Client: A tyrosine on one strand of my target, the Sulfurimonas UPF0235 protein FJR47_04130, meets side chains from three helices of my minibinder.

The target is: MKARDLECIFYEWDRDVLVLNILGTPAAKRDVIGKVRGNQLKVSVKAQPEGGRATDYMVSFLAKEFGVSASNIEVVYGRESIHKQLRIKAPKKLPKVIEYK

The starting binder is: QPAPVFDPERARNSAYREEMERELARQMGGDGEGSRRRARFLIEAAARSPEYSRALNRAFRLYAEGRLDEADEVIFQIYVSAKADEQ

Predicted complex (target, then binder):
């Protein structure tokens, strides 16, 4: 039996860096951090899905939500897809679905 | 352009692994330290597992075809499975 921890799988802590698996929804009605779906956190943004521009918009939105500057968020993969992984350095605020380290 | 192909028989060679890590990071669209670290993790998993090697090569083919949503989903599945295995 493998250890399962669905909440830790959609995110993990690498010291003070939050590693976050995201299912993105561009062209949404609102910018919102949604619910966990599978091993991903749903994140919706109003920006249109134009290559990396929707991702840049999402990074700016998440920077505000996590209390960091956008320069402290790295897109690990998925810049041009709905399946993304981000690294958020030293977040000062967390959504309720994420436990403090 | 032909898709990159990861050959696990060559994975003992560190220069080959580093080249494949750079290639995977490029395909994933990241150029930072986190992207290199993630690519290394995935290449190491593929080197130890025929199943992960086949999945990685499927992702390379999907990237080459411009099917980015599908490619990144495969990358995500390798990551999740490999993280679970290494706990």
């Amino acid at each position: 039996m493998k250890a399962r921890d669905l909440e830790c799988i959609f995110y993990e802590w690498d010291r003070d860096v939050l590693v976050l698996n995201i299912l993105g929804t561009p062209a949404a009605k609102r910018d919102v951090i949604g619910k966990v779906r599978g091993n991903q956190l749903k994140v919706s943004v109003k920006a249109q899905p134009e290559g990396g521009r929707a991702t840049d918009y999402m990074v700016s939105f998440l920077a505000k939500e996590f209390g960091v500057s956008a320069s402290n968020i790295e897109v690990v993969y998925g810049r041009e897809s709905i399946h993304k992984q981000l690294r958020i350095k030293a977040p000062k605020k967390l959504p309720k679905v994420i436990e403090y380290k | 352009q032909p898709a990159p192909v990861f050959d696990p028989e060559r994975a003992r060679n560190s220069a080959y692994r580093e080249e494949m890590e750079r290639e995977l990071a490029r395909q994933m669209g990241g150029d930072g330290e986190g992207s290199r670290r993630r690519a290394r993790f995935l290449i190491e998993a593929a080197a130890r597992s025929p199943e992960y090697s086949r999945a990685l090569n499927r992702a390379f083919r999907l990237y080459a075809e411009g099917r980015l949503d599908e490619a990144d989903e495969v990358i995500f599945q390798i990551y999740v499975s490999a993280k679970a295995d290494e706990q």

Consultant: That is target Tyr77. The structures and outcomes here are model predictions, so experiments might tell a different story. Each trial makes replacements in the binder and is compared with the parent, the best design so far.

Client: What about isoleucine 75 to leucine? In helix 4, it rests against that tyrosine.

Consultant: Predicted binding is much weaker, with no reliable placement on the target. Both residues are hydrophobic, so isoleucine's branching probably matters to the fit.

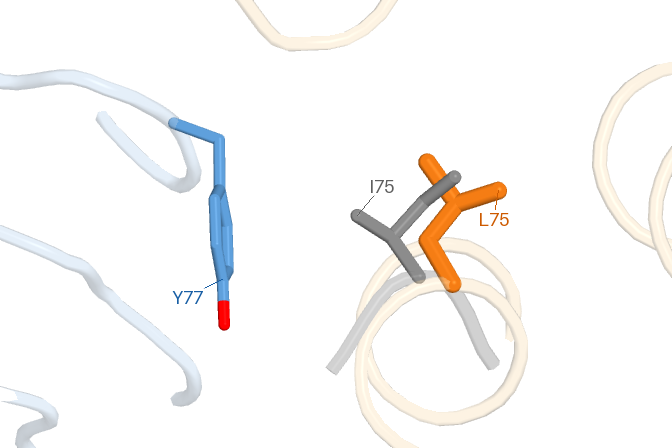
Isoleucine 75 to leucine beside Tyr77, with the old side chain gray, the new orange and target residues blue. Only one of the repeated predictions is pictured each time, with dashes for its possible hydrogen bonds; only those that persist from model to model count as bonds in the text.

Client: Arginine 38 to lysine, with alanine 84 to phenylalanine? The arginine, in helix 2, pairs with target Glu12, lies against Val76 and Tyr77, and hydrogen-bonds to Gln85. The alanine grazes target Lys2.

Consultant: Predicted binding is essentially unchanged, so the parent stays. Lysine keeps those contacts except the salt bridge, and phenylalanine reaches target Leu6. Either the bridge is dispensable or the changes offset.

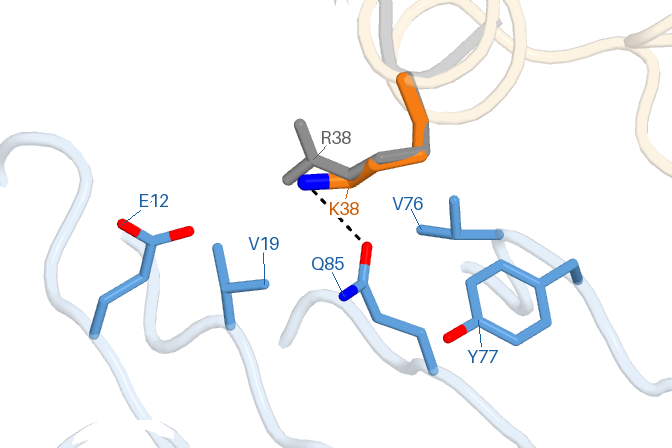
Arginine 38 to lysine, with target Glu12, Val76, Tyr77 and Gln85.

Client: Glycine 34 to arginine? Its helix 2 backbone hydrogen-bonds to target Glu74.

Consultant: Predicted affinity decreases sharply, and the docking becomes uncertain. Such a close backbone approach may leave no room for a long side chain.

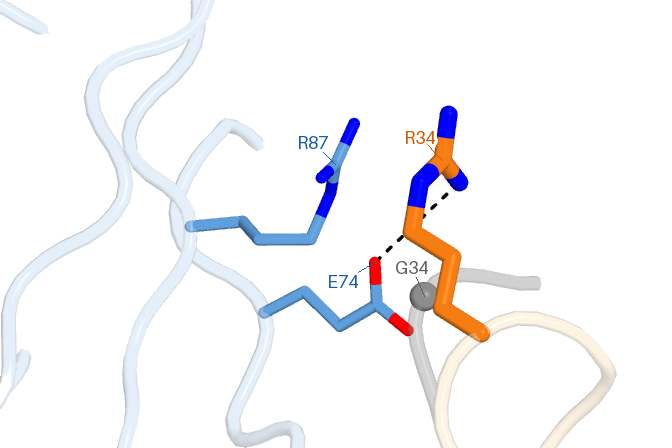
Glycine 34 to arginine near target Glu74 and Arg87.

Client: Glycine 30 to lysine, with lysine 83 to histidine? The loop glycine brushes target Val75 and Val76; the helix 4 lysine pairs with Glu12.

Consultant: The pair scores far below the parent, without a dependable pose. Lost loop flexibility or a lost charge pair could each explain it.

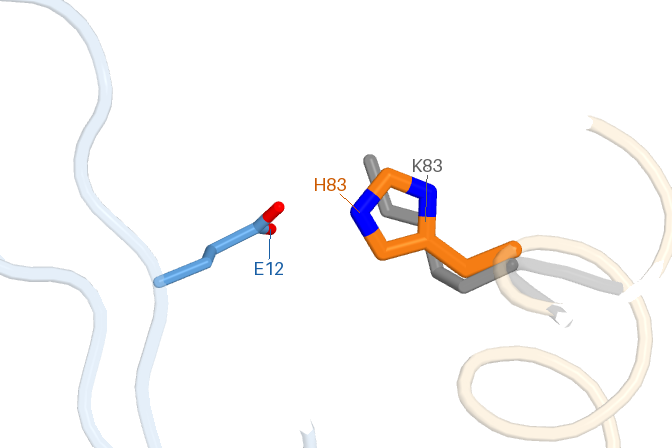
Lysine 83 to histidine, overlaid on the parent's pose, with target Glu12.

Client: Isoleucine 75 to leucine again, plus phenylalanine 76 to tyrosine? They touch, respectively, target Tyr77 and a patch of Asn21, Asn39 and Gln40.

Consultant: Predicted binding is greatly reduced, and no convincing complex emerges. Leucine does that alone, so we cannot judge the tyrosine.

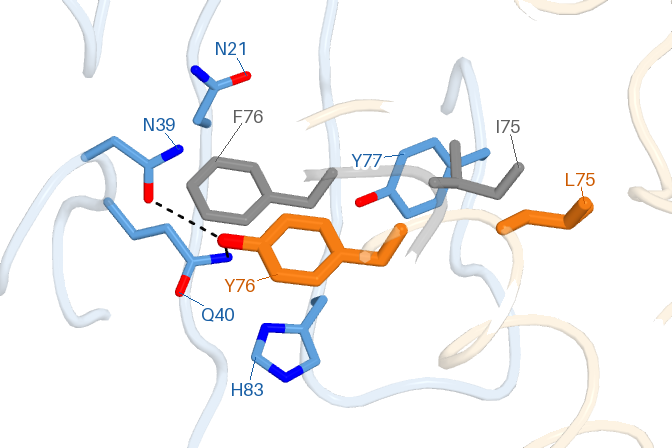
Isoleucine 75 to leucine and phenylalanine 76 to tyrosine, with target Asn21, Asn39, Gln40 and Tyr77.

Client: Glycine 32 to glutamate, in the loop skimming target Glu74?

Consultant: Predicted affinity is far lower, with the binder's position unresolved. The two acids may repel, or the turn may need glycine's freedom.

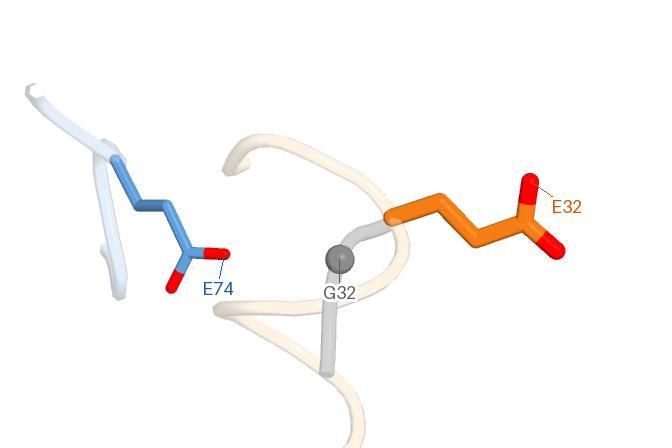
Glycine 32 to glutamate near target Glu74.

Client: Tyrosine 79 to proline? It hydrogen-bonds from helix 4 to target Glu12.

Consultant: This scores well below the parent. Proline makes no lasting contact, and binder Arg38 loses its bond to Gln85, Val80 its contact with Asn39, and Lys83 its bridge to Glu12. Proline probably distorts the helix.

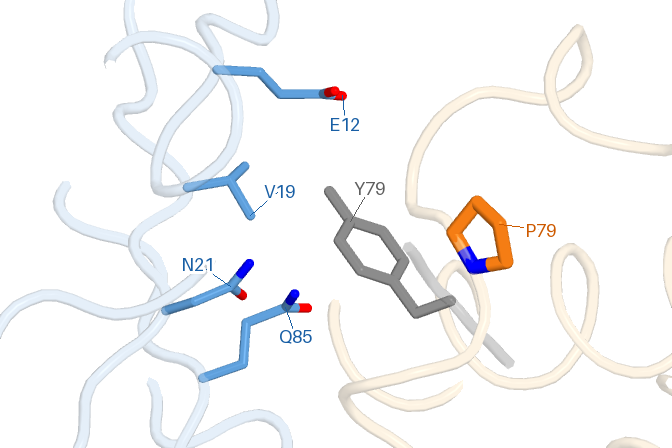
Tyrosine 79 to proline, with target Glu12, Val19, Asn21 and Gln85.

Client: Leucine 68 to asparagine, with aspartate 72 to leucine, both in helix 4? The leucine grazes target Glu80 and Ser81; the aspartate contacts Tyr77 and hydrogen-bonds to Ser81.

Consultant: Predicted binding is much weaker, and the pose is unreliable. Leucine cannot supply that hydrogen bond, a plausible cause, though neither replacement is isolated.

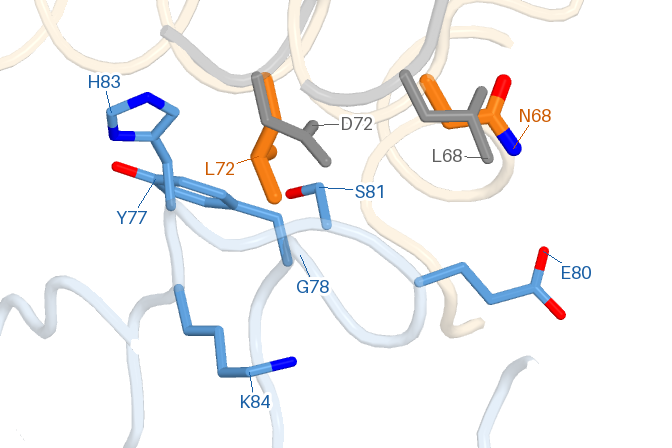
Leucine 68 to asparagine and aspartate 72 to leucine, overlaid on the parent's pose near target Tyr77, Glu80 and Ser81.

Client: Glycine 29 to arginine in the loop, with glutamate 86 to methionine in helix 4? Neither touches the target consistently.

Consultant: Predicted binding is improved, and this becomes the parent. Arginine just reaches target Arg79 and Glu80, methionine makes no regular contact, and binder Asp31 now nestles against target Val75, hydrogen-bonding to its backbone. The loop may settle closer, but neither replacement earns separate credit.

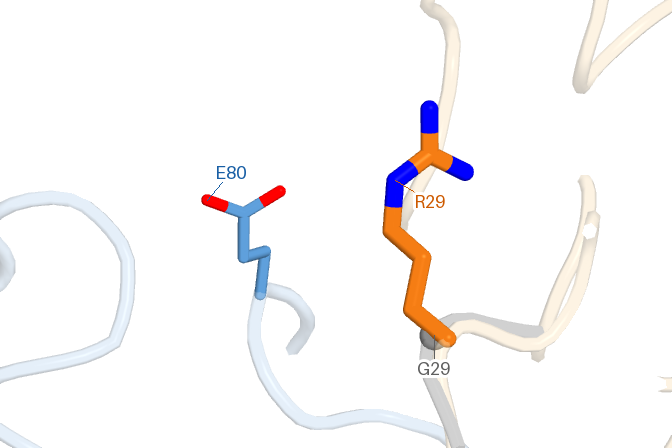
Glycine 29 to arginine near target Glu80.

Client: Methionine 20 to glutamine, in helix 1, with no regular target contact?

Consultant: Predicted affinity is about level, and the parent stands. Glutamine also stays clear of the target, which likely explains it.

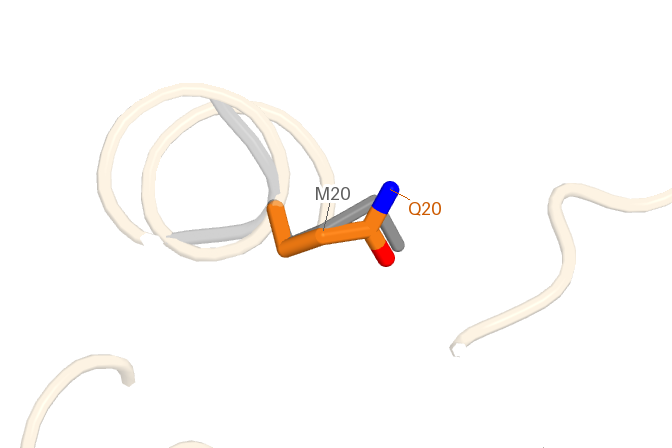
Methionine 20 to glutamine, with no target residue close enough to draw.

Client: Aspartate 69 to threonine, with aspartate 72 to asparagine? In helix 4, the first touches target Ser81 and bonds to Ile82's backbone; the second touches Tyr77 and bonds to Ser81.

Consultant: Predicted affinity decreases steeply, leaving no trustworthy pose. These hydrogen bonds may demand particular geometry or charge, though either replacement could be responsible.

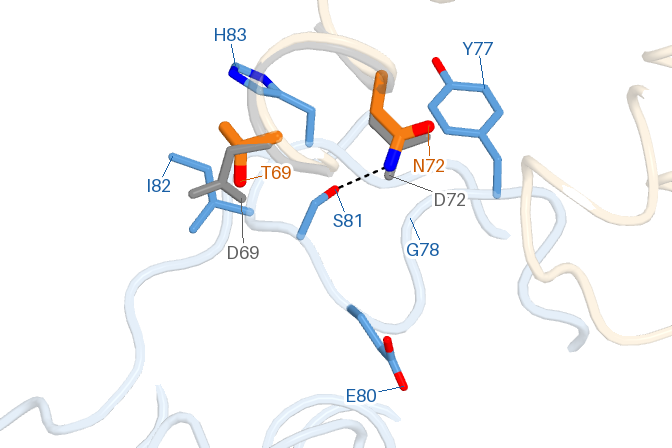
Aspartate 69 to threonine and aspartate 72 to asparagine, with target Tyr77, Ser81 and Ile82.

Client: Glycine 30 to asparagine, with tyrosine 79 to arginine? The glycine brushes target Val75 and Val76; the tyrosine bonds to Glu12 and touches Asn21.

Consultant: The variant scores far below the parent and has no clear placement. Both trials replacing Gly30 fare badly, casting suspicion there, but losing the ring could also matter.

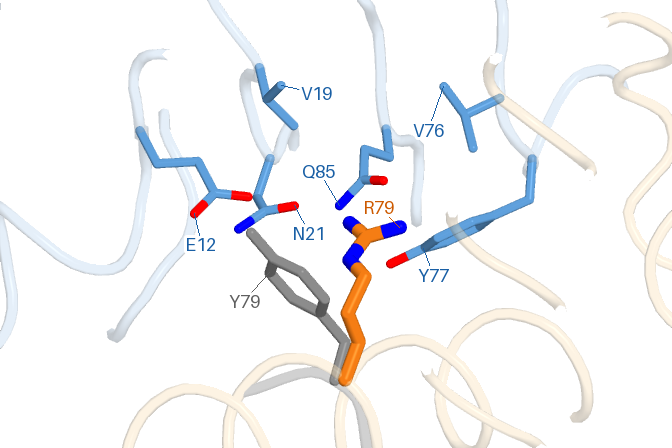
Tyrosine 79 to arginine, overlaid on the parent's pose, with target Glu12 and Asn21.

Client: Aspartate 31 to alanine? This loop residue contacts target Val75, bonds to its backbone and pairs with target Arg79.

Consultant: Predicted binding is sharply reduced. Alanine holds none of those contacts, and binder Glu33 loses a backbone bond to target Glu74. The aspartate seems to position this parent's loop.

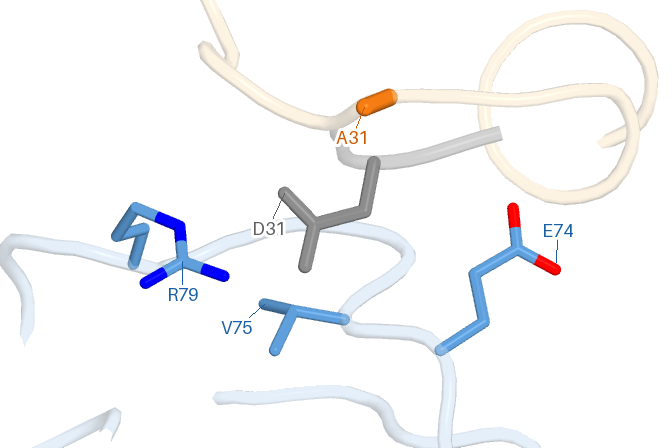
Aspartate 31 to alanine, with target Glu74, Val75 and Arg79.

Client: Arginine 38 to phenylalanine? The arginine still bridges to target Glu12, bonds to Gln85 and covers Val76 and Tyr77.

Consultant: Predicted affinity increases, making this the parent. The ring sits against Val76, Tyr77 and Gln85. Binder Met28 gains contact with Val76 and Ser35 another bond to Glu74, although Asp31 leaves Val75. Hydrophobic packing apparently outweighs the lost polar contacts.

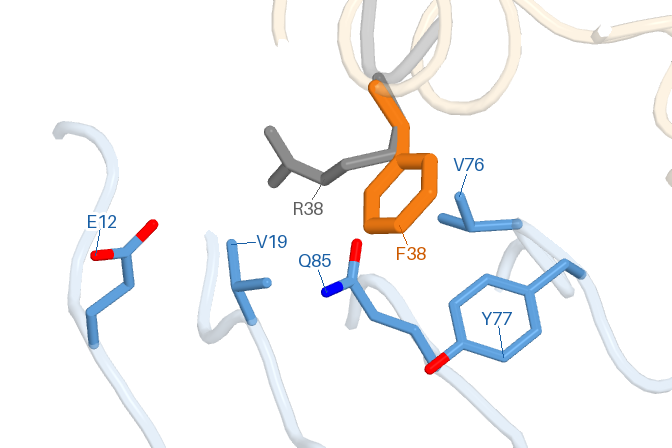
Arginine 38 to phenylalanine, with target Glu12, Val76, Tyr77 and Gln85.

Client: Phenylalanine 76 to asparagine, where the ring meets target Asn21, Asn39 and Gln40?

Consultant: Predicted binding is roughly unchanged, so phenylalanine stays. Asparagine hydrogen-bonds to target Asn39 and Tyr77, perhaps compensating for the ring on this polar patch.

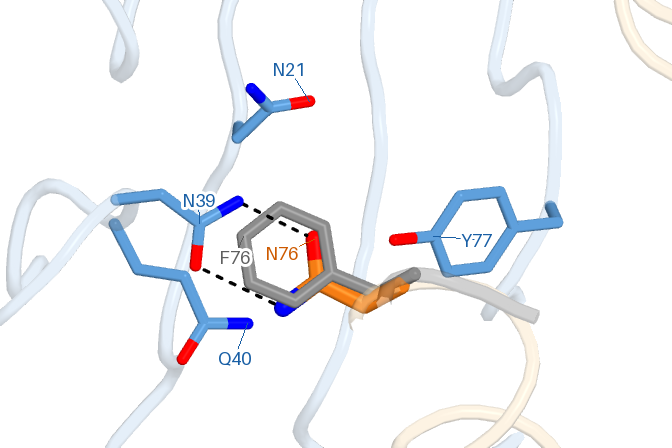
Phenylalanine 76 to asparagine, with target Asn21, Asn39, Gln40 and Tyr77.

Client: Serine 35 to histidine in helix 2, with valine 80 to glutamine in helix 4? Serine bonds to target Glu74 and Val76's backbone; valine touches Ile9 and Asn39.

Consultant: Predicted binding is weaker. Histidine loses one of two bonds to Glu74, glutamine loses Ile9, and binder Met28 leaves Val76. Crowding at 35 or polarity at 80 could be the cause.

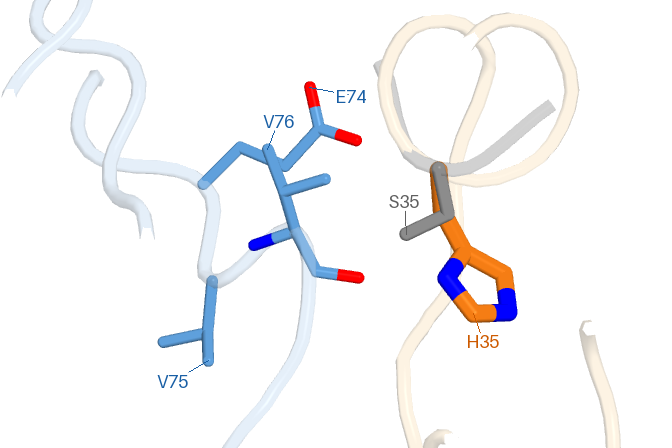
Serine 35 to histidine, with target Glu74, Val75 and Val76.

Client: Tyrosine 79 to tryptophan, at the hydrogen bond to target Glu12?

Consultant: It scores about even with the parent, which stays. Tryptophan leans on Glu12 and Asn21, so broader contact may substitute for the bond.

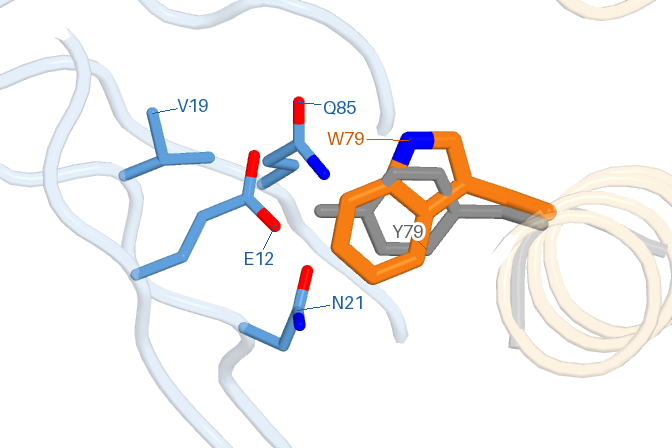
Tyrosine 79 to tryptophan, with target Glu12 and Asn21.

Client: Aspartate 69 to asparagine? It touches target Ser81 and bonds to Ile82's backbone.

Consultant: Predicted affinity holds steady, and aspartate stays. Asparagine keeps both contacts, suggesting that charge is unnecessary here.

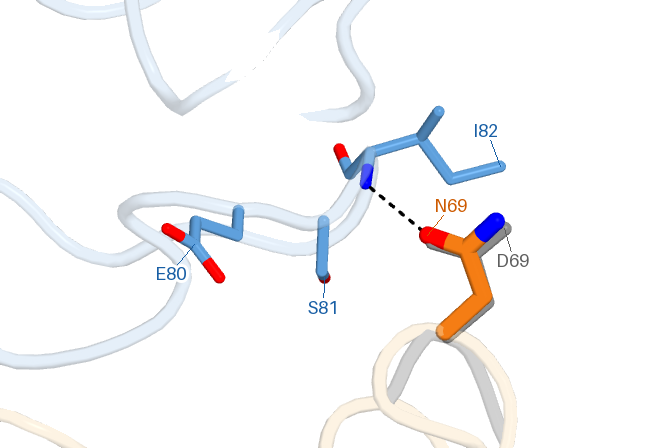
Aspartate 69 to asparagine, with target Ser81 and Ile82.

Client: Arginine 37 to glutamine, with tyrosine 79 to tryptophan? The helix 2 arginine pairs with target Asp14 but sits near Arg87; the tyrosine bonds to Glu12.

Consultant: Predicted binding is effectively unchanged, and neither is kept. Tryptophan rests on Glu12, while glutamine only grazes Asp14 and Arg87. Losing both an attraction and a repulsion may cancel out.

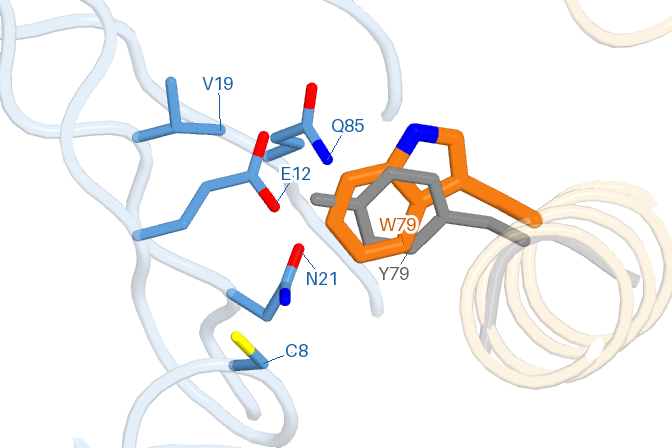
Tyrosine 79 to tryptophan, with target Cys8, Glu12 and Asn21.

Client: Which design is best overall?

Consultant: The one carrying glycine 29 to arginine, glutamate 86 to methionine and arginine 38 to phenylalanine. Its predicted binding is far stronger than the start's, with a confidently modelled interface where binder Arg29 pairs with target Glu80.

Its sequence is: QPAPVFDPERARNSAYREEMERELARQMRGDGEGSRRFARFLIEAAARSPEYSRALNRAFRLYAEGRLDEADEVIFQIYVSAKADMQ

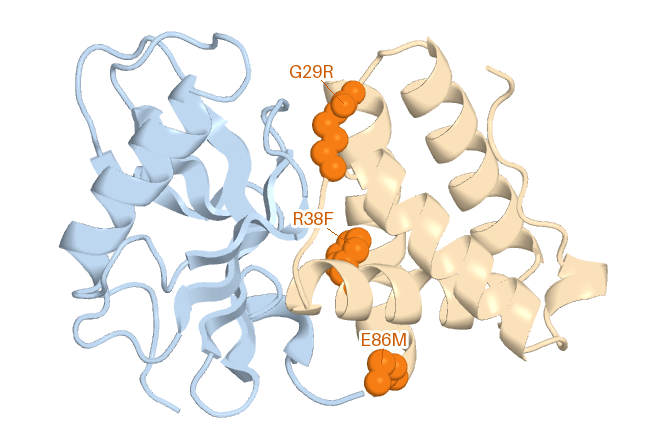
The final complex, target pale blue and binder pale orange, with side chains that differ from the start as orange spheres.

Client: So what does this target want?

Consultant: The predictions favor hydrophobic cover over target Val76 and Tyr77, from binder Met28, Phe38 and Ile75. They favor binder Gly34 and Ser35 bonding to target Glu74, glycine at loop position 32, and Asp31 wherever it anchors that loop. Beside target Ser81 and Ile82, position 69 accepts aspartate or asparagine. Near target Glu12, position 79 accepts tyrosine or tryptophan, while 76 takes a ring or an amide on its polar patch.

Binder Gly30, Ser35, Asp72, Val80 and Lys83 look worth keeping, though that evidence comes only from paired replacements. The predictions argue against leucine at 75, proline at 79, and long charged side chains at 32 or 34.